The binder covers a surface of the target, an HTH-like domain-containing protein from Actinomycetes, that runs from alanine-rich helical faces, flanked by acidic side chains, out to the C-terminal tail. All structures and binding effects described here are computational predictions, not measurements.

Target sequence: MTLAKYELIEAEKAHHKIARMCTWLEVSRSGYYEWRTRPASATAHRRALLAALVAEIFADSHETYGYRRVHAALARRGEHCSTELVRALMRVTSSEVVYEPTFA

Starting binder, a 79-residue minibinder: NKPLKEVRRISKRETREEMEEVVRRTEEKIERTKSEEEKERLRREAEEILRQMNKKLIIRLAPVTVLYEAAQEKARRNQ

Here is the predicted structure of the unmutated complex.
């Protein structure tokens, strides 16, 4: 859980002060800065990178690609992983729709 | 974890508010425009801006969601 909180601070640092986010997420600033300088585990780091790539590919397809097409697109980018992992990542990334345009 | 979910909800709401402002400004431009071809251009341009804003937020939050769900799954298995 704490790792997800640090990742959120890093993701939102352009929009909110780090000190404010640390207070809000109930983590220390020193803990955040220490985390920021540590090497992440290879498995956790890779899953996070793949999640961002999956989200990008899916968005670029206008949300039309299934997991097999996303998997093929990852392979074209040199990212080789199981289709089961791609399917799991797509389930995670597709659940976070911010605003569906209603513009006429 | 409640603080994590709340901060993510605020981030999503802030982006939604920015996107709604894009829509509002585009509708004002369309109202002042007589050409139907120019109205459609304005709509297409705004839709692309909105799509990019949504894409950036989803990409930004995807690693957080993956780490959150992994921590939740590990906690359930260790109960």
């Amino acid at each position: 859980m704490t790792l997800a909180k640090y990742e959120l601070i890093e993701a939102e640092k352009a929009h909110h002060k780090i000190a404010r986010m640390c207070t809000w997420l109930e983590v220390s600033r020193s803990g955040y800065y220490e985390w920021r300088t540590r090497p992440a585990s290879a498995t956790a780091h890779r899953r996070a990178l793949l999640a961002a790539l999956v989200a990008e590919i899916f968005a670029d397809s206008h949300e039309t690609y299934g997991y097999r097409r996303v998997h093929a697109a990852l392979a074209r980018r040199g990212e080789h992983c199981s289709t089961e992992l791609v399917r799991a990542l797509m389930r995670v990334t597709s659940s976070e729709v911010v605003y569906e345009p209603t513009f006429a | 974890n409640k603080p994590l979910k709340e901060v993510r909800r605020i981030s999503k709401r802030e982006t939604r508010e920015e996107m709604e402002e894009v829509v509002r400004r585009t509708e004002e431009k369309i109202e002042r425009t007589k050409s139907e071809e120019e109205k459609e251009r304005l709509r297409r341009e705004a839709e692309e801006i909105l799509r990019q804003m949504n894409k950036k937020l989803i990409i930004r939050l995807a690693p957080v969601t993956v780490l959150y769900e992994a921590a939740q799954e590990k906690a359930r298995r260790n109960q």

Each design is built on the best one so far, the parent, and compared with it. The starting binder has no reliable placement on the target.

## Design 1: R43D/L61V

With R43D/L61V, computed binding goes down. Both substitutions lie in binder helix 2, where one reverses a charge and the other shortens a hydrophobic side chain. Neither this design nor its parent docks convincingly, so contacts cannot explain the result. The starting binder remains the parent.

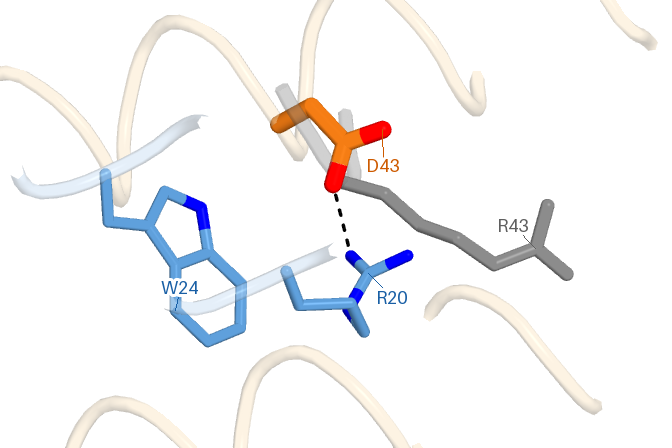
R43D near target Arg20 and Trp24, with the old binder laid onto the new pose, the old side chain gray, the new one orange and target residues blue. Only one of the repeated predictions is pictured each time, with dashes for its possible hydrogen bonds; the text goes by what most predictions agree on, which may be fewer bonds.

## Design 2: R51Q/I59L

R51Q/I59L gives a predicted loss. Binder helix 2 gives up a positive charge at position 51 and trades a β-branched side chain for its isomer at 59. The placement stays too uncertain to say which matters, and neither is kept.

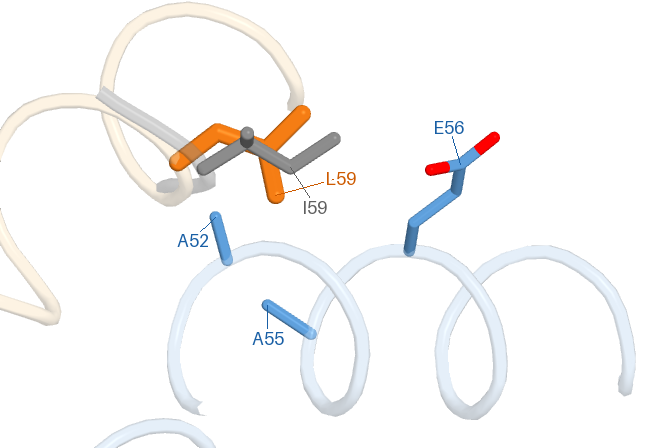
I59L beside target Ala52, Ala55 and Glu56.

## Design 3: L57A/Q72E

The modelled interface improves with L57A/Q72E, and the binder now takes a definite position on the target. In its helix 2, Ala57 only grazes target Val98 and Glu72 has no lasting partner, so direct contacts explain little. Removing the leucine's bulk may let the helix settle, though the substitutions are not tested apart. This design becomes the parent.

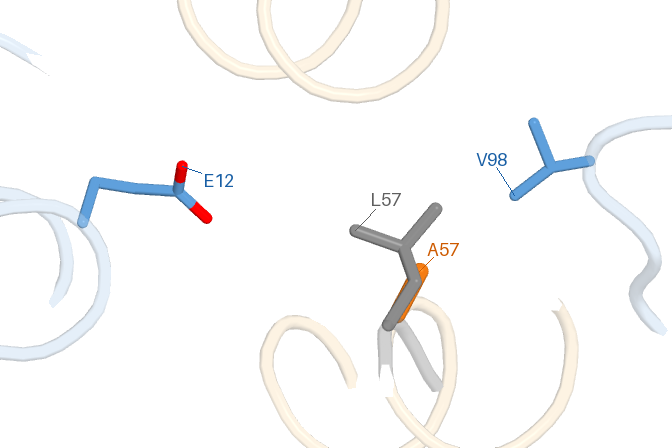
L57A with target Glu12 and Val98.

## Design 4: N54R/P63V

N54R/P63V brings a large predicted gain. In the parent, binder Asn54 hydrogen-bonds to the backbone of Val98 and Tyr99 in the target's tail. Arg54 keeps those bonds, lies against target Val98 and Glu100, and forms a salt bridge with target Glu63, so its length and charge seem well suited to this acidic spot.

Further along helix 2, binder Pro63 rests on target Arg47, Ala48 and Ala51, whereas Val63 meets Ala52. Removing proline may also make the helix more regular. The whole binder shifts: its Arg8, Met19 and Lys55 pick up target Glu96, Pro101 and Glu56, respectively, while helix 1 loses contacts with target Trp24, Glu12 and Val98. Either substitution could drive the gain, and both are carried forward.

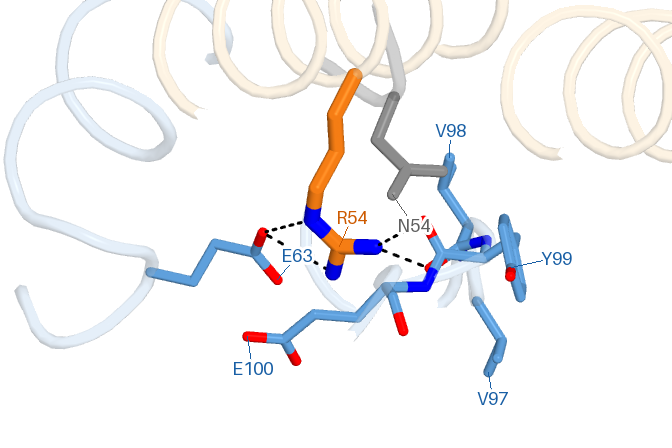
N54R among target Glu63, Val98, Tyr99 and Glu100.

## Design 5: R16P/A62R

Predicted affinity falls sharply with R16P/A62R, and the binder no longer docks reliably. In the parent, Arg16 of helix 1 leans on target Tyr99, while Ala62 of helix 2 skims target Ala51, Ala55, Val92 and Thr93. Arginine probably overfills that largely nonpolar space, and proline may disturb helix 1. The parent stands.

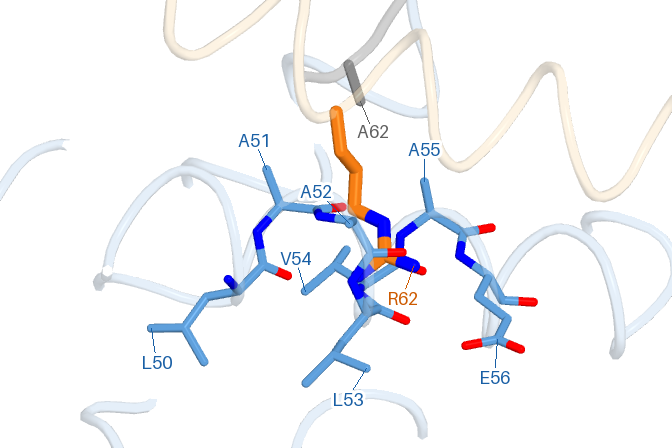
A62R laid onto the parent's pose, near target Ala51, Val54 and Ala55.

## Design 6: L50W/L67Y

The predicted effect of L50W/L67Y is negative. Binder Leu50 sits against target Pro101 and Phe103; Trp50 leaves Phe103, covers Tyr99 through Pro101 and hydrogen-bonds to the Tyr99 backbone. Binder Tyr67 keeps the leucine's contact with target Ala48, adds Glu7 and Ala44, and hydrogen-bonds to His45. However, binder Met19, Arg54 and Ile58 lose packing on the tail, suggesting that the larger rings displace useful neighbours. Both leucines stay.

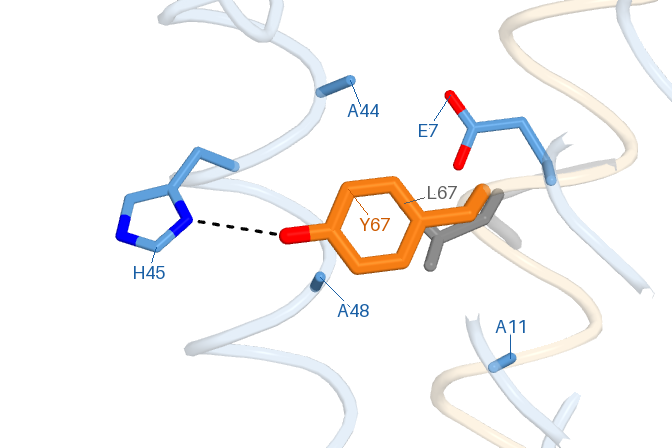
L67Y with target Glu7, Ala44, His45 and Ala48.

## Design 7: R60K/V66I

R60K/V66I sends computed binding steeply down. Binder Arg60 forms a salt bridge with target Glu12 and a hydrogen bond to His15. Lys60 holds neither, which suggests that the broad guanidinium group matters beyond its charge. Binder Val66 touches target Arg47 and Ala51, while Ile66 trades Ala51 for Ala48, Leu89 and Val92. That wider reach does not rescue the pair, which is dropped.

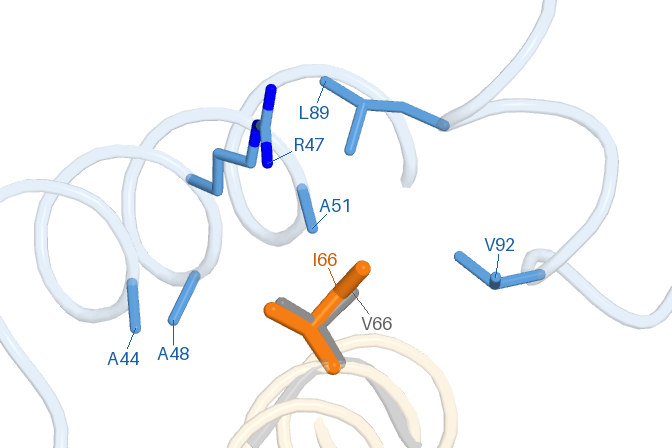
V66I, with the old binder laid onto the new pose, among target Arg47, Ala48, Ala51, Leu89 and Val92.

## Design 8: E20D/R54S/L61A/Y68H

The modelled interface deteriorates greatly with E20D/R54S/L61A/Y68H. Binder Ser54 lacks the arginine's salt bridge and backbone hydrogen bonds, and nearby Ile58 comes away from target Glu63 and Val98. Binder Tyr68 covers target Ala4 and Leu8, but His68 just brushes Ala4. Binder Asp20 and Ala61 still reach target Tyr99 and Glu96, respectively, so positions 54 and 68 are the likelier causes. Nothing is kept.

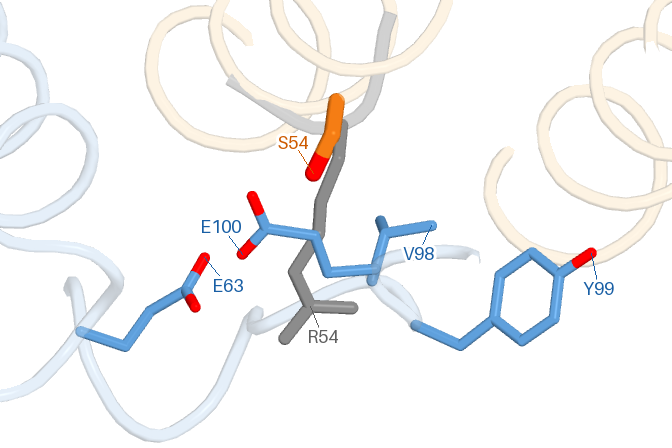
R54S with target Glu63, Val98, Tyr99 and Glu100.

## Design 9: R16I/A62W

R16I/A62W produces a large predicted loss, with no dependable binding pose. Isoleucine replaces the binder arginine lying on target Tyr99, and tryptophan replaces the alanine facing target Ala51 and Ala55. As in design 5, crowding at binder position 62 is plausible, but again position 16 changes too. The parent is unchanged.

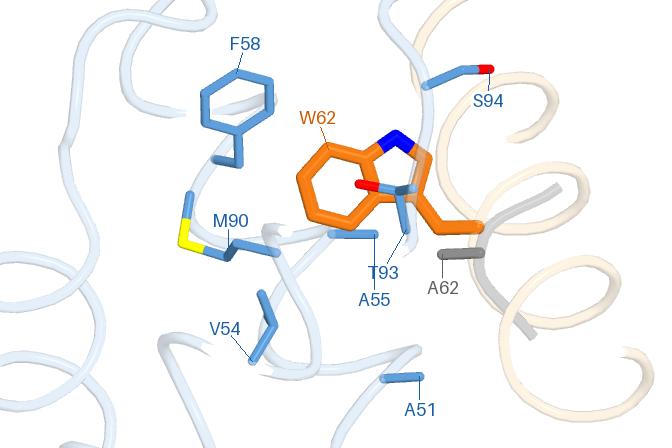
A62W near target Ala51, Ala55, Phe58, Met90 and Thr93.

## Design 10: K55L/V66L

With K55L/V66L, predicted affinity falls a long way and the placement becomes uncertain. The parent's Lys55 lies along target Glu56 and Ala59 and forms salt bridges with Glu56 and Asp60. Leucine cannot pair with those acids, a likely cost, and binder Leu66 may fit less well than valine against target Arg47 and Ala51. Both are discarded.

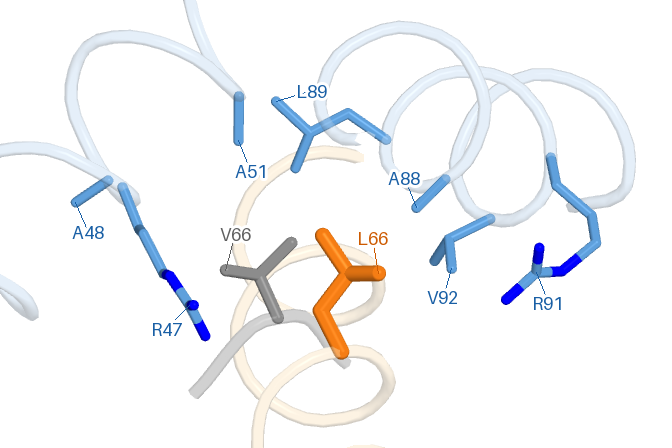
V66L near target Arg47, Ala51, Leu89 and Val92.

## Design 11: K29R/R43V

Computed binding goes up with K29R/R43V. In binder helix 2, Arg43 hardly reaches target Phe103, whereas Val43 packs against it, offering the ring a compact nonpolar surface. Binder position 29, in helix 1, makes no stable target contact as either residue. Val43 is thus the likelier contributor, and both pass into the new parent.

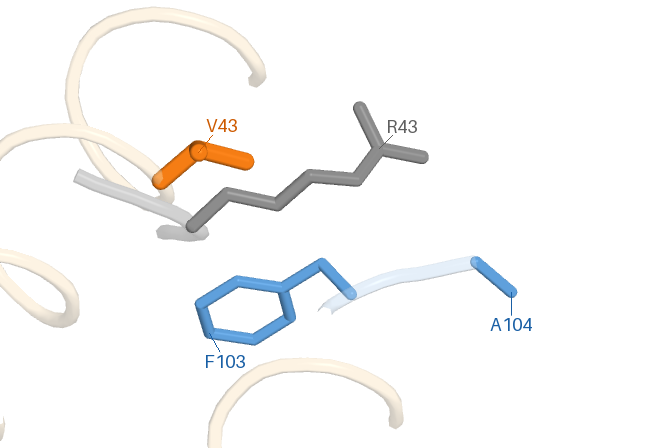
R43V beside target Phe103 and Ala104.

## Design 12: R16A/I58F

R16A/I58F has a strongly negative predicted effect. Binder Ile58 sits against target Glu63 and Val98, but the phenylalanine turns to target Ala55, Phe58, Ala59 and Thr93. Binder Arg54 loses its hydrogen bond to the target Tyr99 backbone, so the ring may loosen the grip on the tail. Binder Ala16 still touches Tyr99, though without arginine's reach or charge. The pair is set aside.

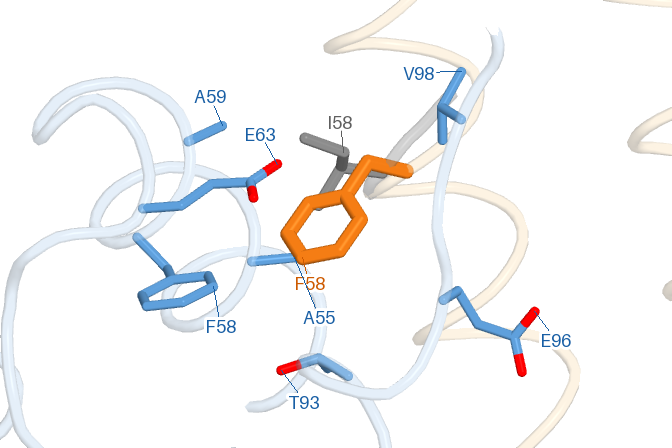
I58F among target Ala55, Phe58, Ala59, Glu63, Thr93 and Val98.

## Design 13: R16T/A71S

A large predicted loss follows R16T/A71S. Binder Thr16 stays on target Tyr99. Late in helix 2, Ala71 touches target Ala4 and Glu7, while Ser71 retains only Ala4, and binder Ile58 also leaves target Glu63. These modest changes hardly explain the size of the loss, though both new residues favor helices less than those they replace. Neither is kept.

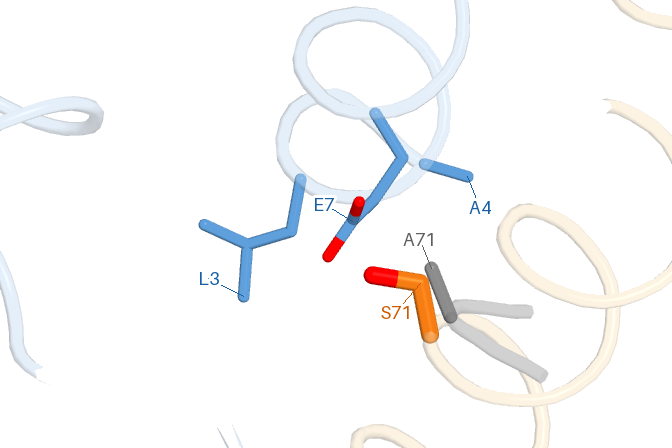
A71S with target Leu3, Ala4 and Glu7.

## Design 14: L50T/R54M

With L50T/R54M, the modelled interface deteriorates severely. Binder Thr50 holds target Pro101 but loses Phe103. Binder Met54 rests on target Tyr99 without the Glu63 salt bridge or the backbone hydrogen bonds, and binder Ile58 loses its packing, just as it does alongside Ser54. Length alone seems unable to replace arginine, although Thr50 may share the blame. The parent remains.

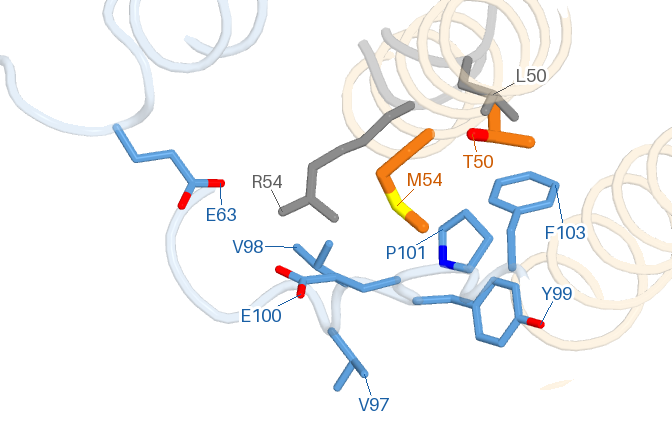
R54M and L50T with target Glu63, Val98, Tyr99, Pro101 and Phe103.

## Design 15: R16M/E69Y

Computed binding goes far down with R16M/E69Y. Binder Met16 preserves contact with target Tyr99. Binder Glu69 lies at the edge of target Arg91 and Val92, while Tyr69 finds no regular partner. Binder Arg54 also loses its bond to the Tyr99 backbone, and Ile58 leaves target Glu63. Removing charges near the acidic tail and Arg91 may contribute, but the local contacts give no clear cause. The design is dropped.

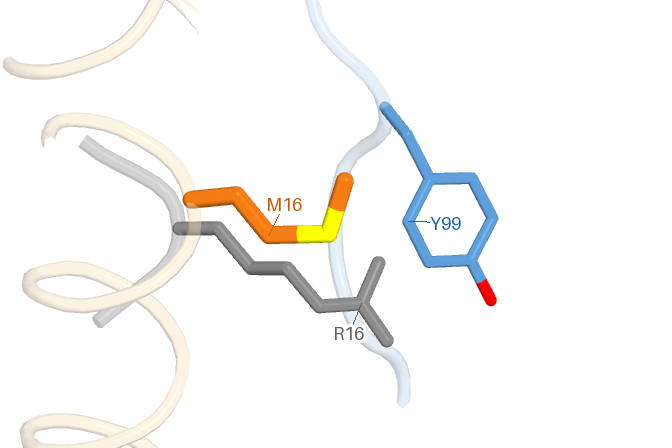
R16M against target Tyr99.

## Design 16: P3A/S11A/V22I/I59V

Predicted affinity rises with P3A/S11A/V22I/I59V. Binder Pro3 only skirts target Lys5, Leu8 and Leu25, whereas Ala3 settles on Lys5 and binder Val7 gains Leu8. Binder positions 11 and 22 have no lasting target contact before or after, and Val59 covers the same target Ala52, Ala55 and Glu56 as isoleucine. The alanines may steady the start of helix 1, though no substitution is isolated. All four enter the parent.

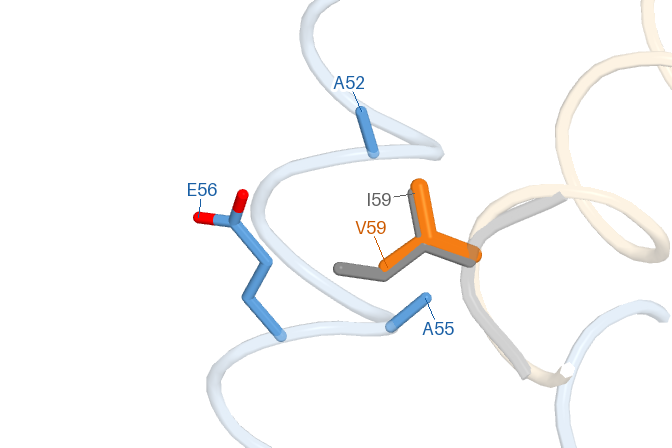
I59V against target Ala52, Ala55 and Glu56.

## Design 17: E6P/E20A/V23L/E47N

E6P/E20A/V23L/E47N gives a heavy predicted loss. Binder Leu23 and Asn47 stay on target Phe103, and Asn47 adds a hydrogen bond to its backbone. But binder Ala20 loses the glutamate's contact with target Tyr99, binder Arg16 leaves that ring too, and binder Met19 leaves target Pro101. Binder Pro6, itself off the interface, may distort helix 1, where Val7 loses target Leu8. None is carried forward.

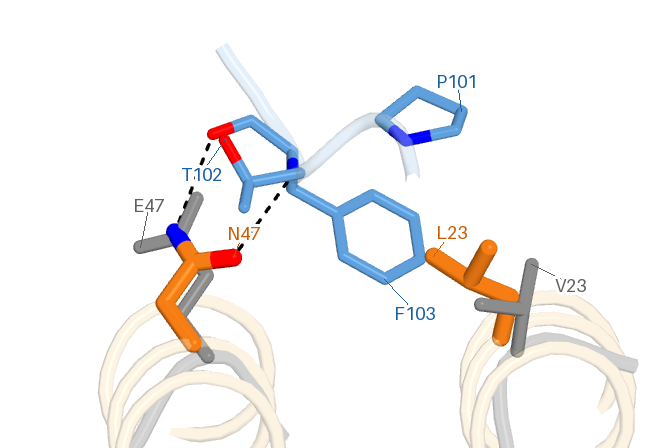
V23L and E47N around target Pro101, Thr102 and Phe103.

## Design 18: A57T/V66Y/A70L/E72I

For A57T/V66Y/A70L/E72I, the predicted effect is strongly negative. The larger binder residues add contacts: Thr57 presses on target Val98, Tyr66 extends to target Leu89, and Leu70 meets target Arg47. Binder Ile72, however, loses the glutamate's contact with target Met1. Binder helix 1 also swaps contacts with target Lys5, Leu8 and Glu96 for others with Trp24 and His16, suggesting that added bulk on helix 2 tilts the binder. The parent is retained.

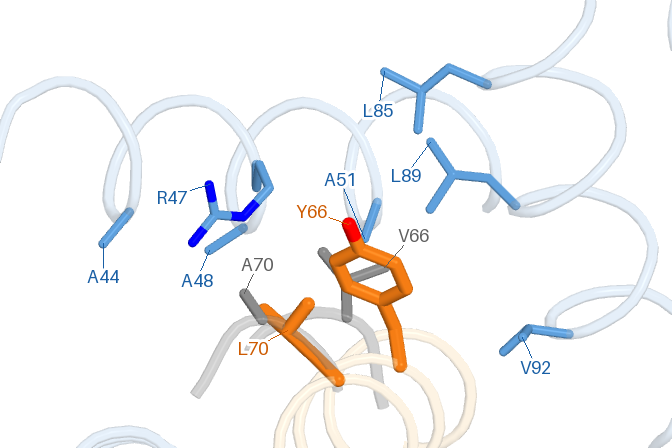
V66Y and A70L near target Ala44, Arg47, Ala51 and Leu89.

## The resulting binder

Design 16 is the best overall, with a confidently modelled interface and a large predicted gain over the start. It carries P3A/S11A/V22I/K29R/R43V/N54R/L57A/I59V/P63V/Q72E.

Final sequence: NKALKEVRRIAKRETREEMEEIVRRTEERIERTKSEEEKERLVREAEEILRQMRKKAIVRLAVVTVLYEAAEEKARRNQ

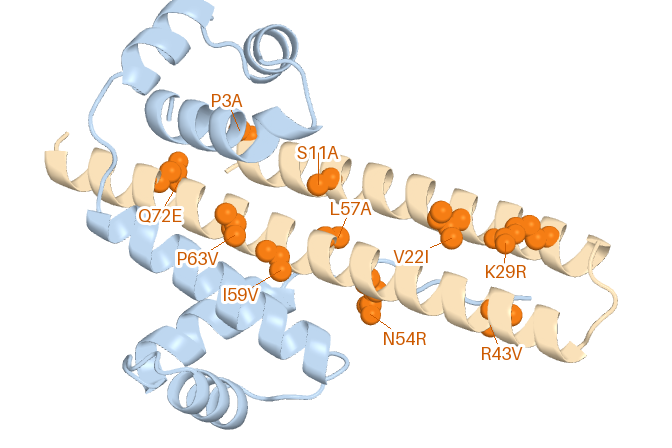
The final complex, with the target pale blue, the binder pale orange and side chains that differ from the start as orange spheres.

The predictions favor a binder that holds the target's tail while lying close against its helices. Because substitutions always come in groups, the preference at each position is an inference.

At the tail, they favor arginine at binder position 54, linking target Glu63 to the backbone of Val98 and Tyr99, with binder Ile58 beside it. Moderately sized nonpolar binder residues (Met19, Val23, Val43 and Leu50) suit target Pro101 and Phe103, while binder Arg16 and Glu20 flank target Tyr99. The acidic patches call for positive partners: binder Arg51 and Lys55 for target Asp60, binder Arg8 and Lys12 for target Glu96, and arginine rather than lysine at binder position 60 for target Glu12. Against the alanine-rich helix, the predictions favor aliphatic side chains, namely binder Val59, Ala62, Val63, Val66 and Leu67, with binder Tyr68 and Ala71 covering target Ala4 nearby.

They disfavor extra bulk at binder positions 50, 58, 62, 66 and 67, proline within the helices, and replacement of Arg16, Arg54 or Lys55. In these models, a larger side chain that gains contacts of its own often costs the binder contacts elsewhere.